Biochemist: The target is a bacterial DUF3768 domain-containing protein: MSGQNQATDEASHTARVRELNDAFRKAPHARGKFCLTRGIAAMPMSTQLAILHRVMTFDAFTEDNDPYQEHNFGGFEYSDQKMFWKIDYYDRACEYGSDDPSDPTQTTRVMTIMLASEY

The starting nanobody, numbered sequentially, is: QVQLVESGGGLVQAGGSLRLSCAASGLTLDTSAMAWFRRAPGKEREFVAAINLRDGSTYYADSVKGRFTISRDHAKNTVSLQMNSLRPEDTAVYYCAAIRMELLEDYGVYLVSFYWGQGTRVTVSA

Structural biologist: All structures and binding changes here are computed predictions, unconfirmed by measurement.

Biochemist: What do the nanobody mutations L29->S and M101->R do?

Structural biologist: L29 in CDR1 has no steady contact, while M101 in CDR3 touches target L36 and M45. The pair is predicted to be tolerated, leaving the starting design as the incumbent. R101 hydrogen-bonds to target Q48 and the A41 backbone, perhaps offsetting lost hydrophobic packing.

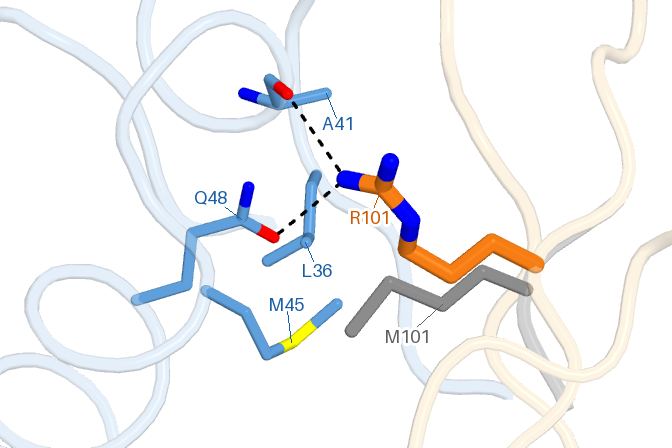
M101->R near target L36, A41, M45 and Q48, with the old side chain gray, the new orange and target residues blue. In every panel, a dashed line is a polar contact in that particular model; some don't hold up in repeat predictions, and the text doesn't count them.

Biochemist: And M101->R with N52->S and F114->D?

Structural biologist: N52 in CDR2 touches target M45; F114 in CDR3 meets target P28 and M56. This mutant scores far below the incumbent and has no reliable placement. Putting charged aspartate against a nonpolar patch is a likely cause.

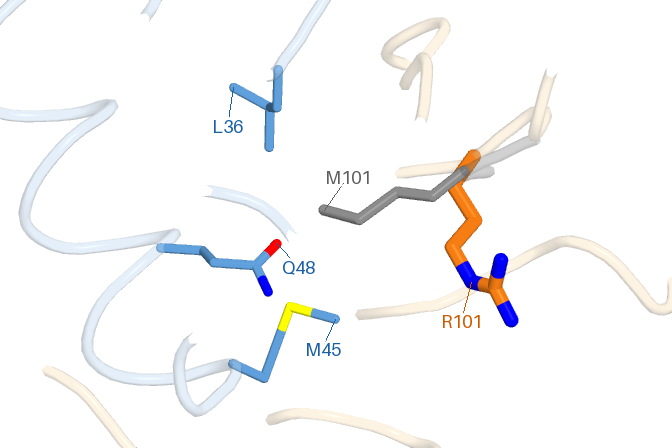
M101->R beside target L36, M45 and Q48.

Biochemist: What about Y110->D with F114->H?

Structural biologist: Y110 in CDR3 pairs its backbone with target L36 and leans on target A41. Replacing both aromatics is predicted to be severely damaging. No convincing complex emerges, possibly because both sites lose hydrophobic surface together.

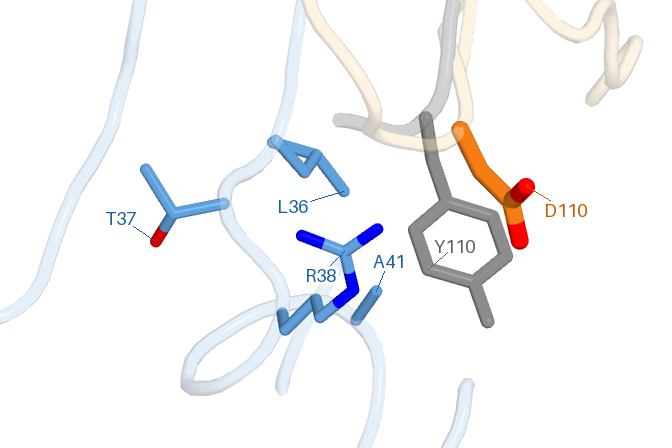
Y110->D beside target L36, T37, R38 and A41.

Biochemist: How do R100->E, L104->I and G108->D fare?

Structural biologist: Of these CDR3 residues, only G108 reaches the target, grazing its R38. The set is predicted to be harmless but is not kept. D108 forms a salt bridge with R38, which may only repay the cost of stripping water from the charges.

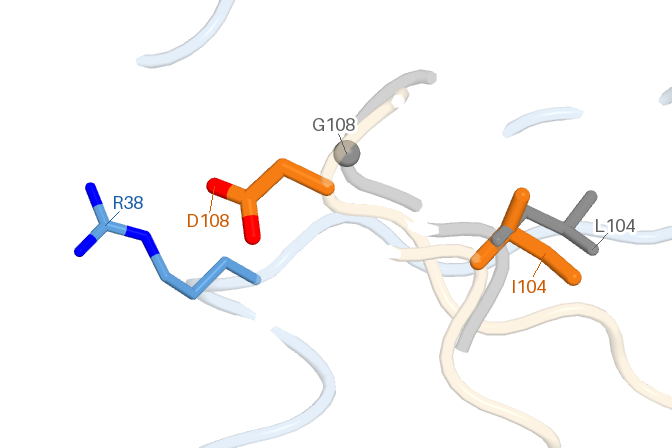
G108->D and L104->I, with target R38.

Biochemist: And S32->L with S113->T?

Structural biologist: S32 in CDR1 touches target M45; S113 in CDR3 has no steady partner. The mutant scores level with the incumbent, which stays. L32 still meets M45, but binder M101 loses it, so the packing may simply be redistributed.

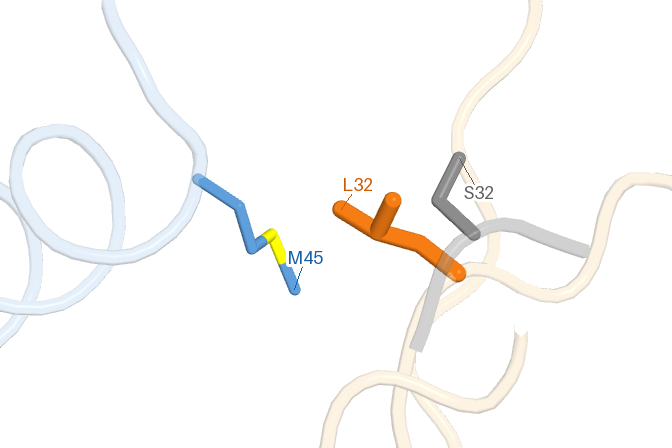
S32->L beside target M45.

Biochemist: What if F114->H comes with T58->L?

Structural biologist: T58 in CDR2 has no lasting contact, whereas F114 lies against target P28 and M56. The pair is predicted to be tolerated, without replacing the incumbent. The nanobody shifts: H114 meets target H29 and F34, and framework E44 forms a salt bridge with target R31, perhaps compensating for lost helix contacts. This points toward Y110->D as the earlier problem.

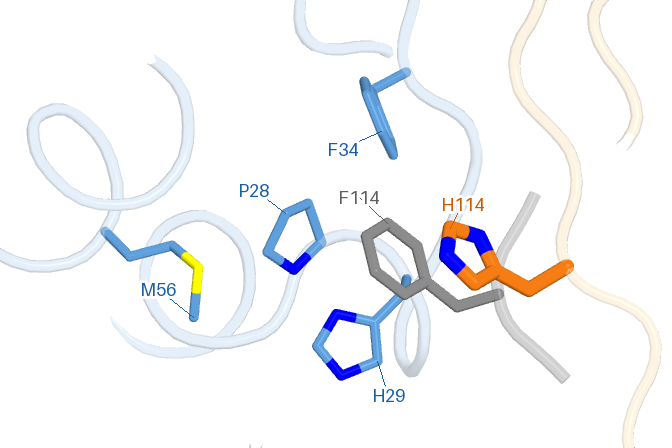
F114->H among target P28, H29, F34 and M56.

Biochemist: What about N52->L, I99->N and Y110->V?

Structural biologist: N52 touches target M45, Y110 engages target L36 and A41, and I99 in CDR3 has no steady contact. This mutant is expected to be a much weaker binder. Its placement is uncertain; losing the Y110 ring is plausibly responsible, though that change is not isolated.

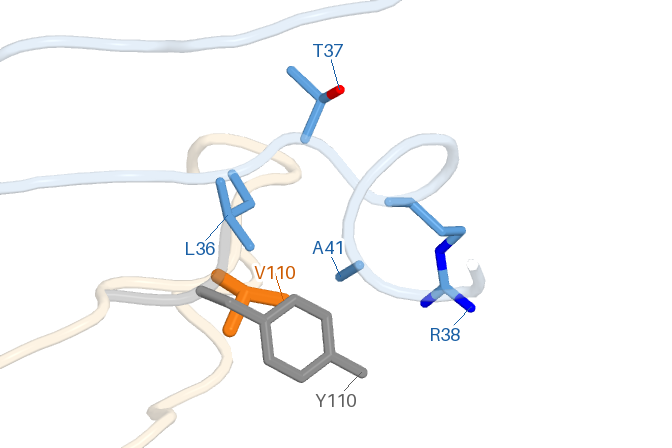
Y110->V beside target L36, T37, R38 and A41.

Biochemist: And N52->A with M101->T?

Structural biologist: Both old residues touch target M45, and M101 also reaches target L36. The pair is predicted to stabilize the complex and becomes the incumbent. A52 retains M45, T101 has no steady contact, and binder Y59 gains target H53. Smaller side chains may let the target helix settle closer, but neither mutation can take sole credit.

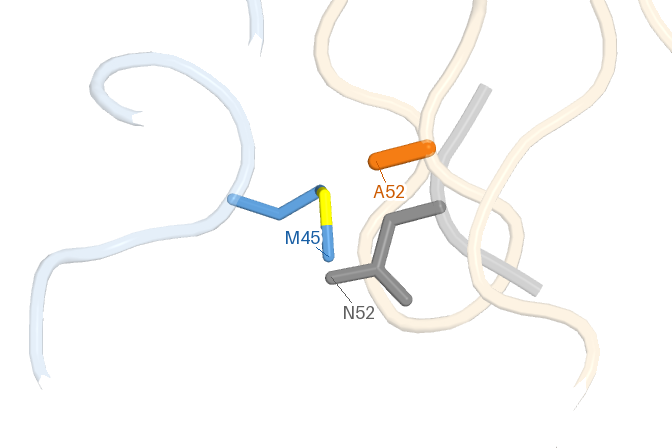
N52->A beside target M45.

Biochemist: How about S32->E, Y59->A and Y110->F?

Structural biologist: S32 meets target M45, and Y110 now rests against target R38 and A41. Y59 in CDR2 covers target L49, A50 and H53, hydrogen-bonding to the last. The mutant scores below the incumbent. E32 and F110 preserve their predecessors' contacts, but A59 keeps only L49, so reduced helix coverage is the likeliest cost.

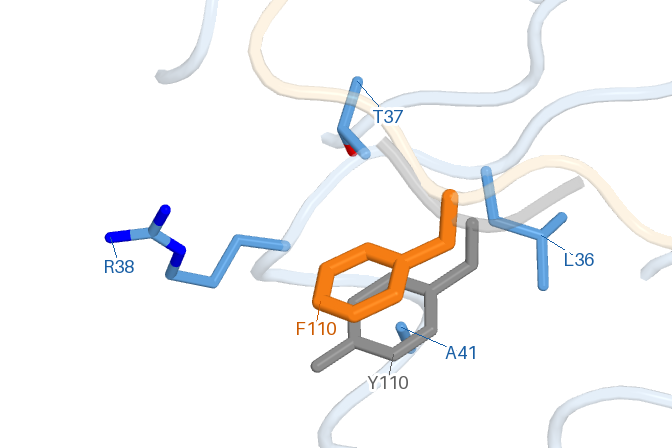
Y110->F beside target L36, T37, R38 and A41.

Biochemist: What do A50->R, G108->I and F114->L do?

Structural biologist: A50 in CDR2 sits against target L49, G108 brushes target R38, and F114 meets target P28 and M56. The set is predicted to destabilize the complex greatly. No dependable arrangement remains to inspect, but a bulky, charged arginine probably suits L49 poorly.

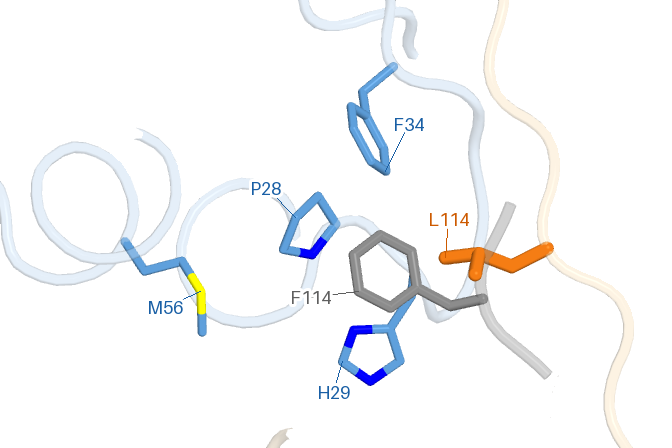
F114->L among target P28, H29, F34 and M56.

Biochemist: And Y59->F, I99->V and G108->I?

Structural biologist: Y59 hydrogen-bonds to target H53, while I99 and G108 skim target L49 and R38, respectively. The combination is predicted to be very harmful. F59 touches target S46, L49 and A50 but loses H53, and binder A50 and A52 lose their helix contacts. The missing hydroxyl may matter, as may replacing a flexible glycine.

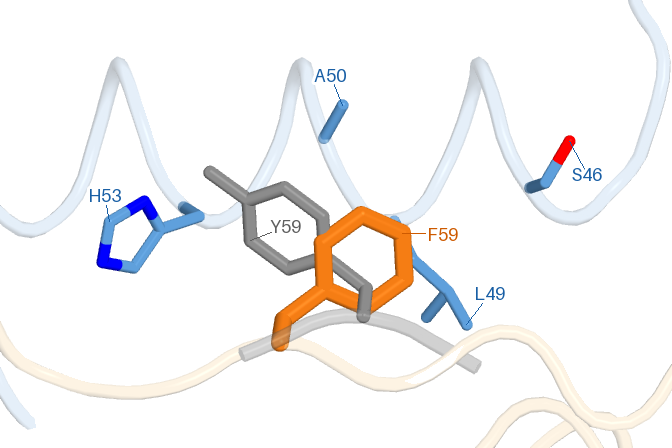
Y59->F beside target S46, L49, A50 and H53.

Biochemist: What about L104->V and D106->E?

Structural biologist: Neither CDR3 residue has a steady target contact. The pair is predicted to be neutral, and the incumbent stands. The replacements also lack partners, which probably explains why these conservative swaps matter little.

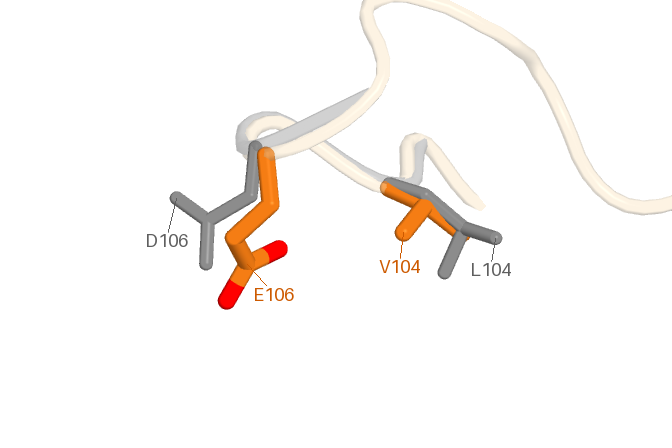
L104->V and D106->E, with no target residue close enough to draw.

Biochemist: And A52->T, Y110->T and L111->V?

Structural biologist: A52 touches target M45, Y110 covers target R38 and A41, and its neighbor L111 meets target K33. This mutant is expected to be a weaker binder. T52 adds target L49 as binder A50 loses it. T110 keeps the backbone bond to target L36 but loses the ring's packing, and V111 leaves K33, suggesting that backbone pairing needs side-chain support.

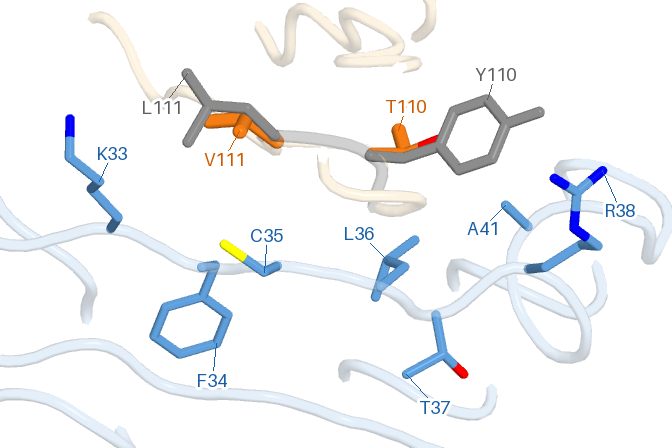
Y110->T and L111->V along target K33 through R38, with A41.

Biochemist: How do S32->L, A33->G and Y107->L fare?

Structural biologist: In CDR1, S32 touches target M45 and A33 touches target L49; Y107 in CDR3 has no steady partner. The set is predicted to be advantageous and becomes the incumbent. L32 spans target M45 and Q48, G33 only grazes L49, and framework F37 and F47 gain target A27 and M56, although binder Y59 loses its hydrogen bond to target H53. Since S32->L brings no gain in the earlier pairing, it may need room opened by smaller neighbors.

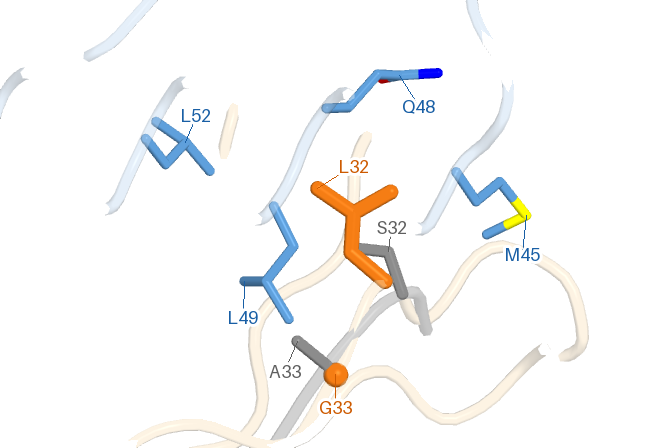
S32->L and A33->G near target M45, Q48, L49 and L52, with the old binder overlaid on the new pose.

Biochemist: What about I51->P, D55->L and L111->N?

Structural biologist: In CDR2, I51 brushes target L49 and D55 hydrogen-bonds to target S46; L111 rests on target K33. The mutant scores far below the incumbent. That hydrogen bond and the K33 contact disappear, and proline may also distort the strand supporting CDR2.

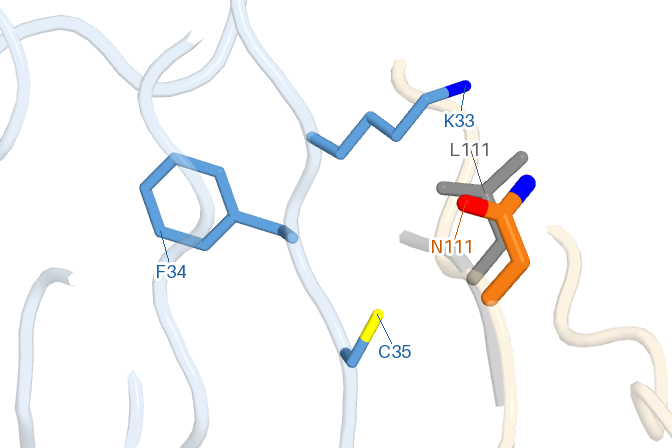
L111->N beside target K33, F34 and C35.

Biochemist: And D55->L with T101->M?

Structural biologist: D55 bonds to target S46, while T101 lightly touches target L36 and Q48. The pair is predicted to be damaging. L55 meets S46 without a hydrogen bond, M101 reaches target A41, and binder A50, V109 and L111 lose their packing. Either the lost bond or renewed bulk at position 101 could be responsible.

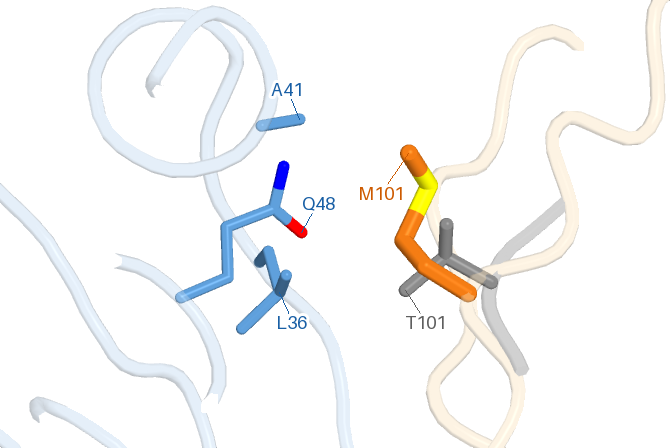
T101->M near target L36, A41 and Q48.

Biochemist: Which design comes out best overall?

Structural biologist: The one carrying S32->L, A33->G, N52->A, M101->T and Y107->L. Its interface is confidently modelled, and it is expected to be a much stronger binder than the start: QVQLVESGGGLVQAGGSLRLSCAASGLTLDTLGMAWFRRAPGKEREFVAAIALRDGSTYYADSVKGRFTISRDHAKNTVSLQMNSLRPEDTAVYYCAAIRTELLEDLGVYLVSFYWGQGTRVTVSA

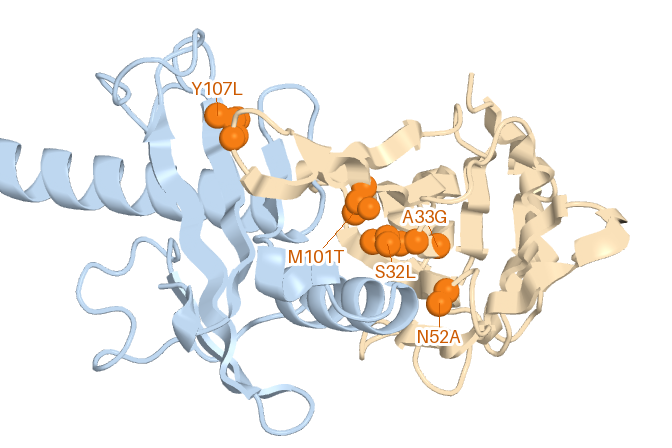
The final complex, with the target pale blue, the binder pale orange and side chains that differ from the start as orange spheres.

Biochemist: So what does this target want from a binder?

Structural biologist: The predictions favor a CDR3 lying along the target's strand, with binder Y110 and V112 making backbone hydrogen bonds to target L36 and F34. An aromatic at 110 and leucine at 111 appear to support that pairing. Binder F114 covers target P28, and histidine there can be tolerated.

Against the target helix from M45 to M56, they favor small binder residues at 33, 50 and 52, a compact one at 101, and leucine at 32. Binder Y59 supplies broad packing and, like D55, a hydrogen bond to target S46, while framework F37 and F47 cover target M56.

They disfavor charge at binder positions 50, 110 and 114, losing the ring at 110, and replacing Y59 or D55. Proline at 51 and isoleucine at 108 are also suspect. Because the mutations come in groups, each of these preferences remains an inference.